# Substitutions in a minibinder against chitooligosaccharide deacetylase

The target is chitooligosaccharide deacetylase from Pseudomonadota.

Target sequence: MISLAQRRQHAWPDGARCVVGLTLDFDGTSLERGRGQLPLGARSHGRYSAKCGIPRFVDMFTRHDVPWTFYVSGYDAEESPDLVRDISRSGIEIGSHGYFHEGTDPGDAEPELLERTHRLLTEITGIAPRGWRSPSGHKTARTLRKLRELGYVYDSSDKDFDLPYLARYDGEERSDYVCLPNNTSSLDDFPFYRVSYTPPSEVLTHWEQEFDAIYAEGGYYNLTFHPRVGYGSGSPARVAAVEGLIKYAKRHDGVRFVGMLELAEWCLKQPSDWRRDWSGQ

Starting binder sequence: MKKPKDMSEEEFLAWYLEQRKKRMRKNIGVDDEEIVLRALEIQDEALDLGGLSSDEIIAIVKDALF

Folding the sequences together gives this model.
Amino acid sequence: MISLAQRRQHAWPDGARCVVGLTLDFDGTSLERGRGQLPLGARSHGRYSAKCGIPRFVDMFTRHDVPWTFYVSGYDAEESPDLVRDISRSGIEIGSHGYFHEGTDPGDAEPELLERTHRLLTEITGIAPRGWRSPSGHKTARTLRKLRELGYVYDSSDKDFDLPYLARYDGEERSDYVCLPNNTSSLDDFPFYRVSYTPPSEVLTHWEQEFDAIYAEGGYYNLTFHPRVGYGSGSPARVAAVEGLIKYAKRHDGVRFVGMLELAEWCLKQPSDWRRDWSGQ
Amino acid sequence: MKKPKDMSEEEFLAWYLEQRKKRMRKNIGVDDEEIVLRALEIQDEALDLGGLSSDEIIAIVKDALF
Repeated sequence: MISLAQRRQHAWPDGARCVVGLTLDFDGTSLERGRGQLPLGARSHGRYSAKCGIPRFVDMFTRHDVPWTFYVSGYDAEESPDLVRDISRSGIEIGSHGYFHEGTDPGDAEPELLERTHRLLTEITGIAPRGWRSPSGHKTARTLRKLRELGYVYDSSDKDFDLPYLARYDGEERSDYVCLPNNTSSLDDFPFYRVSYTPPSEVLTHWEQEFDAIYAEGGYYNLTFHPRVGYGSGSPARVAAVEGLIKYAKRHDGVRFVGMLELAEWCLKQPSDWRRDWSGQ
Repeated sequence: MKKPKDMSEEEFLAWYLEQRKKRMRKNIGVDDEEIVLRALEIQDEALDLGGLSSDEIIAIVKDALF
């Protein structure tokens, strides 16, 4: 029986043993504004993102020369267009992240939210987004149909598998669209800082343990970060934990840091390798 | 009525907040504005707990109101 790691050596770009995704979900004040709230006082955490968190993350990622993916809500892009444009011009992929950080399935409003965000990000950056991260994990066939209409080739929103796989919706497996799961329970800063109030040093230890297990399997290690204070990693000690993880991963042979669009396009060069049925469901 | 694609940021926010009420009316089966606004507050508080699906959040909203 060939190990998962041996089976995977030729499935990743450049023959990498393990791929690492670093993804930053720009949740600014879109969360509060989409709730009809003013982002003041106890509700001001989202204002930290553009002022402090994103610049701190950008400086840190740049110092380590790693690719990353920036998922941007439409409202936050309208509020901080120069920040988004500058990041895109530096070569970083901009994906879309809803408009108002929609908390649940927005229903019939969703096509308008997706289209406005897509148009706005295209106008700001000059590059149409081709990837999506669900703001709160909602995703339906309606969502996927609209994303495909807009030219999207992947999203990073599902919680259901350890590897990339081809999307299936409306009764069909799609050879032109990849799901890149994001594990929001253990590979996301939100539960540690919002729910368990875990110190940054312990969060780093946890992420290192997850890295070790995934690396041993030759797998796909996709981290989700947020630049807010409160539930995100935007403050100094928390960004230092992210930096610690990057340094840890770099000490391992065969690790490749990848942009999410880069990885999606890689998968789509040979779609048959990513069919869900070989993965056990 | 102005189409969403032609709305300013402020107009689009107002439109979106009305869509939130419309969606909540459907989810809980009640049209009363005070109940709908309270339901939206409960939804937002439930979202802040983390780790809940849309269906779970709506169930919490209904349990709290009815």

All structures and outcomes here come from computational prediction, and real binding may differ.

## D44Y

Would swapping the starting design for the D44Y mutant improve binding? No, it is a large predicted setback.

D44, on the binder's second helix, forms a salt bridge with target R35. Tyrosine still lies against R35, hydrogen-bonds to target E32 and reaches Q37 and R43, but it carries no charge. Binder D48 also loses its salt bridge to R35, while binder Q43 and L47 leave target T104 and G103. The new contacts apparently cannot make up for the lost charge pairing.

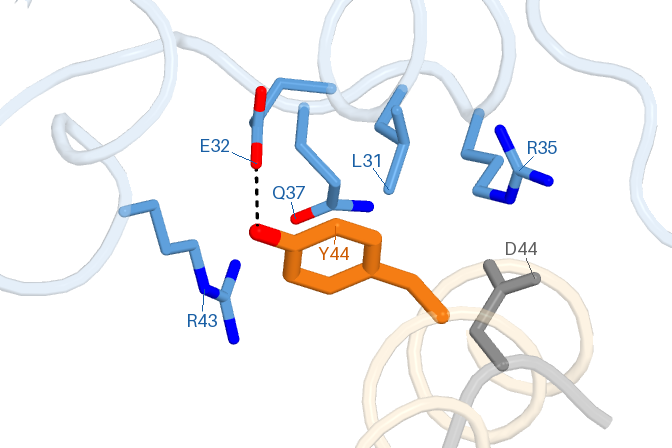
D44Y beside target E32, R35, Q37 and R43, with the old side chain in gray, the new one in orange and target residues in blue. Each close-up shows one of several predicted models, with close polar atoms joined by dashes; the description keeps to bonds found in a majority of the models.

## L17N

What's the verdict on L17N? Unfavourable, with weaker predicted binding.

L17, on the binder's first helix, rests against target G36. Asparagine gives up that contact and only grazes target G34. Glycine leaves its backbone accessible to a neighbouring side chain, and leucine probably covers this patch better than a small polar amide can.

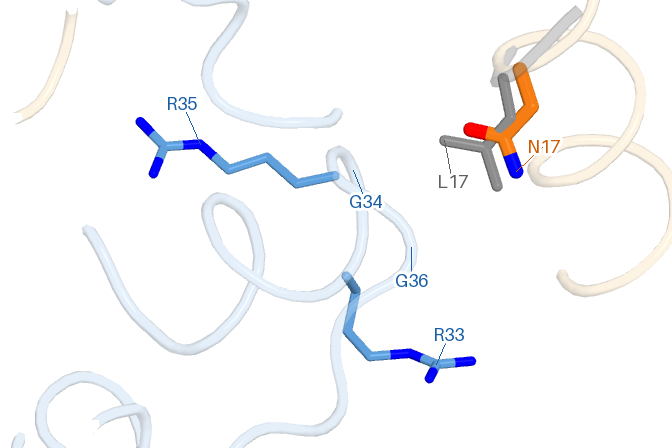
L17N with target residues R33 through G36.

## Q43M

What does Q43M do to affinity for the target? It lowers predicted affinity sharply.

Q43, on the binder's second helix, sits against target T104. With methionine there, the binder has no reliably predicted placement on the target, so no new contacts can be described. The polar amide may matter, but its modest contact with T104 does not explain so large a loss.

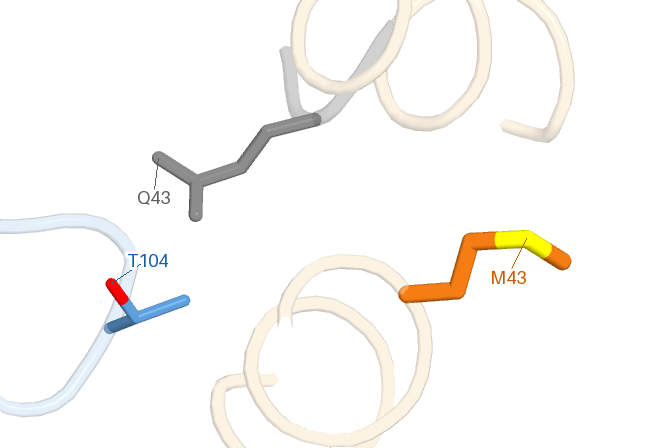
Q43M near target T104, with the mutant laid onto the earlier design's pose.

## M7Q

M7Q: keep or toss, binding-wise? Either, since predicted binding is about the same.

Binder M7 lies in the loop before the first helix and hydrogen-bonds to target R116 through its backbone. Glutamine preserves that bond, as expected for an interaction that uses the main chain. Binder P4 adds a backbone bond to R116 without evident benefit, and the starting design remains the current lead.

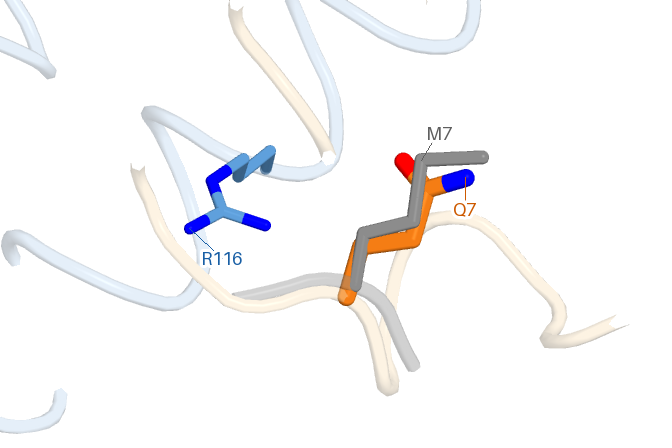
M7Q next to target R116.

## K5T

Is the K5T mutant's binding stronger or weaker? Neither; it is predicted to be about equal.

In the same binder loop, the backbone of K5 hydrogen-bonds to target R119. Threonine bonds through its backbone to target R116 instead, and nestles against E115 and R116. One set of contacts seems to stand in for the other, and K5 stays.

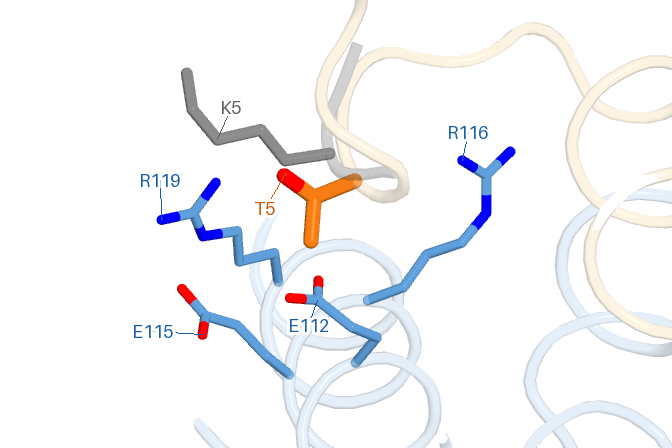
K5T with target E112, E115, R116 and R119.

## D44V

How should D44V affect complex formation? It is predicted to disfavour it strongly.

Valine removes the salt bridge from binder D44 to target R35, and no dependable arrangement of the complex emerges. A bulky aromatic and a small hydrophobic residue have now both fared badly here. Each lacks the negative charge, which points to the carboxylate as the important feature.

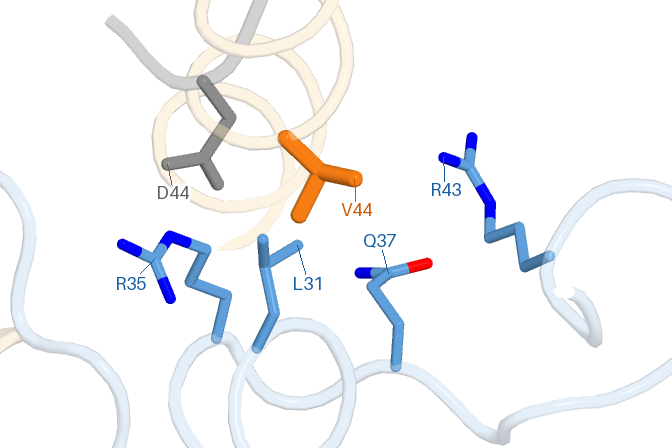
D44V with target L31, R35, Q37 and R43.

## P4T

Would replacing the current lead with the P4T mutant help? No, the prediction is a lateral change.

P4, in the binder's opening loop, touches target E112. Threonine keeps the contact, hydrogen-bonds to E112 and makes a backbone bond to target R116. Hydrogen bonds at the edge of an interface compete with water, which may be why these bring no clear gain. P4 is retained.

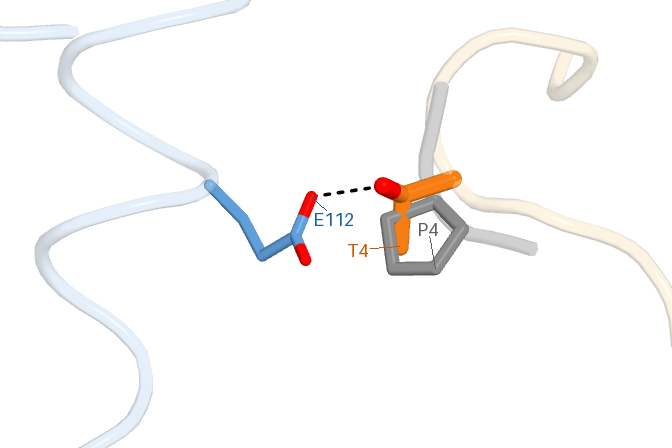
P4T beside target E112.

## L47E

How does L47E fare? Favourably: predicted binding improves.

L47, a turn beyond D44 on the binder's second helix, lies against target G103. Glutamate keeps that contact, extends to target T104 and forms a salt bridge with R35, joining binder D44 and D48 around the arginine. Binder L17 now touches R35 too, and D44 adds a backbone hydrogen bond to it. Glutamate probably suits the site because it can both pack and pair charges. This mutant becomes the current lead.

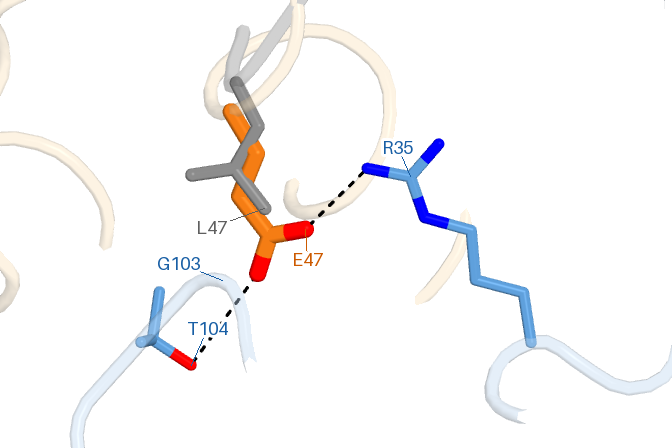
L47E with target R35, G103 and T104.

## D48N

What happens to affinity with D48N? Predicted affinity falls.

Binder D48, next to the new glutamate, makes a salt bridge with target R35 and a backbone hydrogen bond to target R194. Asparagine has nearly the same shape and keeps the backbone bond, but loses the salt bridge. The contacts that binder L17 and D44 have just gained with R35 also disappear. The charge at position 48 seems to count even with other acids nearby, so D48 stays.

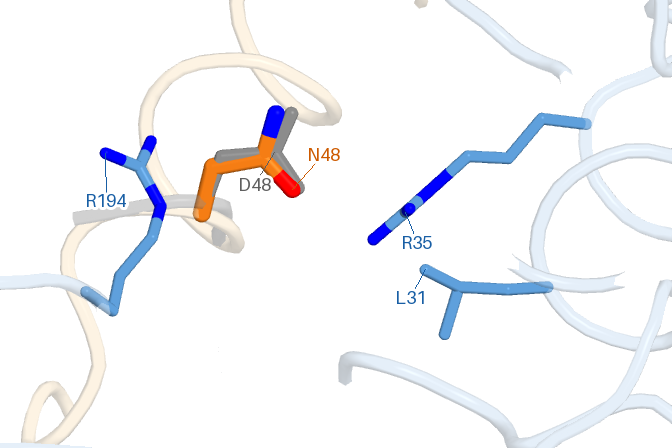
D48N with target L31, R35 and R194.

## E47H

For binding, is E47H one to keep or toss? Toss it; binding is predicted to worsen.

Histidine at binder position 47 still touches target G103, and it hydrogen-bonds to R35 and S136. However, it gives up glutamate's salt bridge to R35 and its contact with target T104. A mostly neutral ring appears to be a poorer partner for the arginine than a carboxylate.

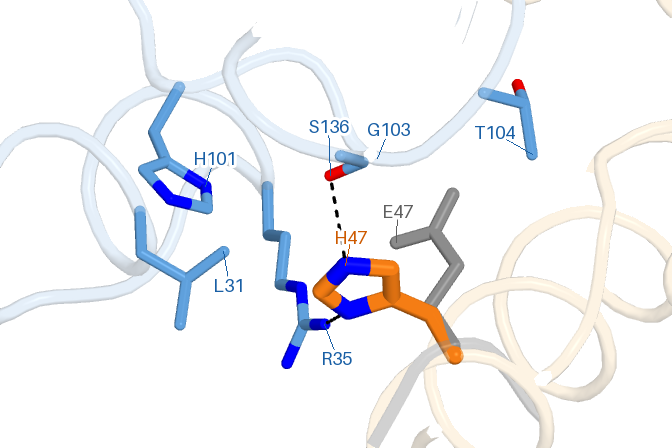
E47H with target R35, G103, T104 and S136.

## F12Y

Which word fits the F12Y mutant's binding, stronger or weaker? Neither, as the two designs are predicted to bind about equally.

F12, on the binder's first helix, fits among target Y99, F100, L113 and R116. Tyrosine preserves all of this and adds hydrogen bonding to target E112, including its backbone. The shared aromatic ring probably does the main work, with the hydroxyl tolerated. The current lead keeps F12.

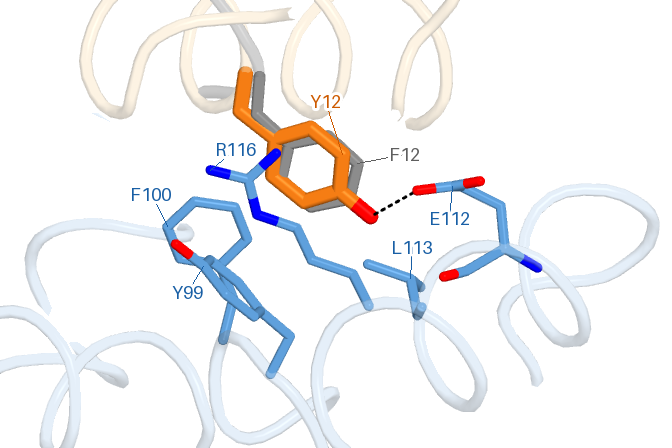
F12Y among target Y99, F100, E112, L113 and R116.

## S8A

What is the outlook for complex formation with S8A? It is predicted to be essentially unaffected.

Binder S8, just before the first helix, only brushes target R116, and alanine does likewise. A salt bridge appears between binder E10 and target R33 without shifting the outcome. The serine hydroxyl seems to contribute little to the interface, and the substitution is not carried forward.

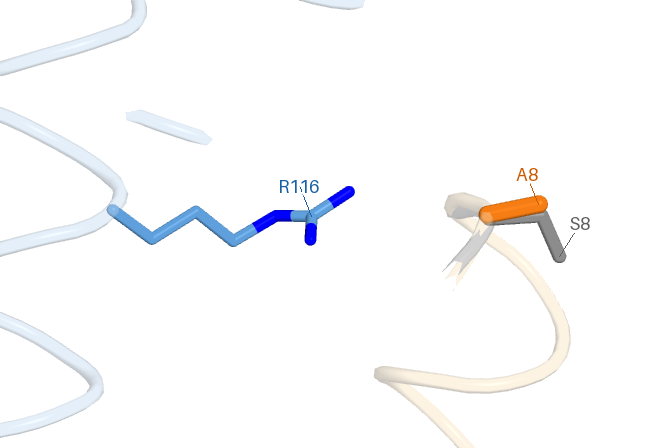
S8A near target R116.

## S54Y

Would the S54Y mutant improve on the current lead? No, it is a predicted setback.

S54, on the binder's third helix, touches target T104 and hydrogen-bonds to the backbone of target D105. Tyrosine lies against D105 and hydrogen-bonds to it, but leaves T104. Elsewhere, binder Q43 loses T104, L17 loses target R35, and D44 loses its salt bridge to R35. New contacts, including binder D48 with target F190, do not compensate. The large ring probably nudges the binder out of position.

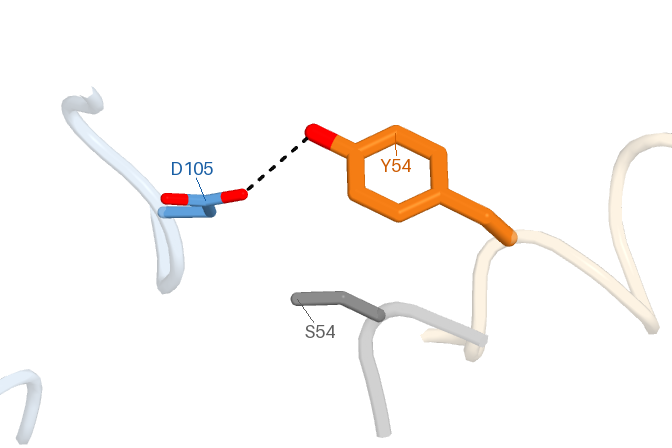
S54Y beside target D105, with the old binder laid onto the new pose.

## E9Q

What's the verdict on E9Q? Favourable, with better predicted binding.

E9, at the start of the binder's first helix, packs against target Y75 and E78, which puts its negative charge close to both E78 and E79. Glutamine keeps the packing and hydrogen-bonds to those glutamates. Replacing repulsion with hydrogen bonding likely explains the gain, which comes despite binder S54 losing contact with target T104. E9Q joins L47E in the current lead.

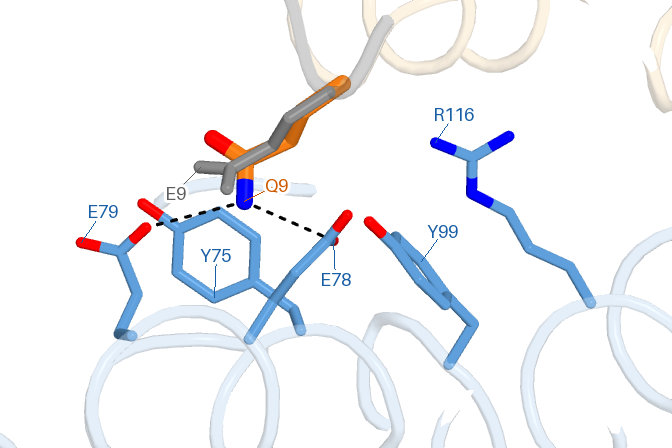
E9Q with target Y75, E78 and E79.

## R20E

What does R20E do to affinity? It lowers it, according to the prediction.

In the current lead, R20 on the binder's first helix only skims target G34 and R35, and glutamate only skims target P106. The larger changes occur nearby. Binder R23 loses its packing and salt bridge with target D105, hydrogen-bonding to T104 instead, and binder L17 leaves R35. The new acid may draw R23, a helical turn away, from its partner. R20 stays.

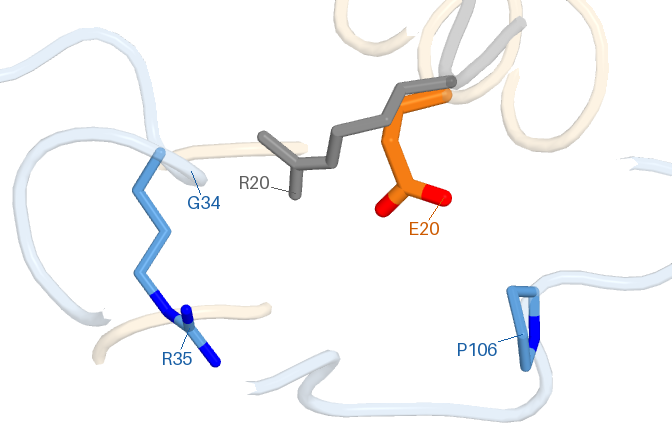
R20E with target G34, R35 and P106.

## Y16W

Y16W: keep or toss? Either would do; predicted binding is about unchanged.

Y16, on the binder's first helix, contacts target G34, F100, E102 and L113. Tryptophan retains these partners, reaches target P106 and A109, and hydrogen-bonds to the backbone of G34. The site seems to accommodate either aromatic residue without rewarding the larger one, so the current lead keeps Y16.

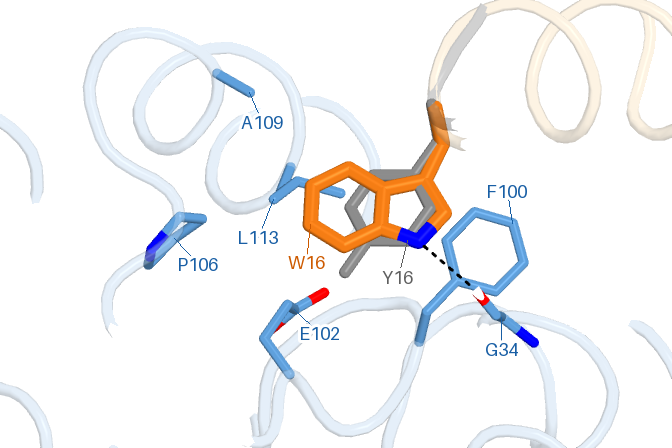
Y16W among target G34, F100, E102, P106, A109 and L113.

## The final design

The best design overall carries E9Q+L47E. It is predicted to bind far better than the starting design, with a confidently modelled interface.

Final binder sequence: MKKPKDMSQEEFLAWYLEQRKKRMRKNIGVDDEEIVLRALEIQDEAEDLGGLSSDEIIAIVKDALF

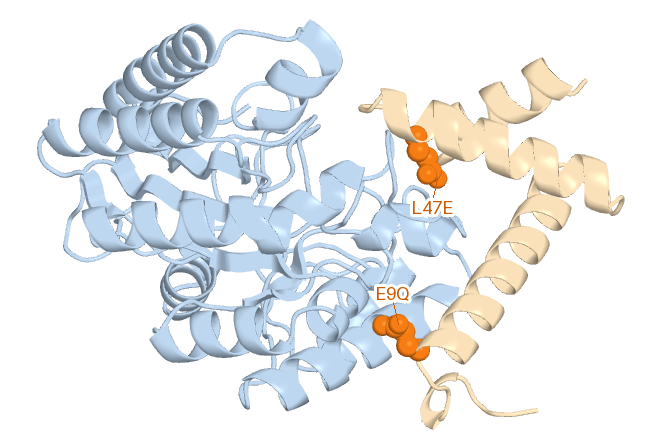
The whole final complex, with the target in pale blue, the binder in pale orange and the E9Q+L47E side chains as orange spheres.

## What this target wants from a binder

The predictions favour matching charge to each patch of the target. Around target R35, they favour acids at binder positions 44, 47 and 48. Beside target E78 and E79, they favour a neutral hydrogen-bond donor, glutamine, at binder position 9.

On the binder's first helix, aromatic residues at 12 and 16 cover target F100 and L113, with F or Y acceptable at 12 and Y or W at 16. Leucine suits position 17, against target R35 and G36. Along target T104 and D105, the predictions favour keeping binder Q43, a small residue such as serine at 54, and the R23 salt bridge with R20 nearby. Binder positions 4, 5, 7 and 8 tolerate the substitutions tried but gain nothing clear.

The changes to avoid are removing an acid that pairs with target R35, placing an acid at binder position 9 or 20, and putting asparagine at 17, methionine at 43 or a bulky ring at 54. Extra contacts alone do not assure better predicted binding, especially when they cost an existing salt bridge.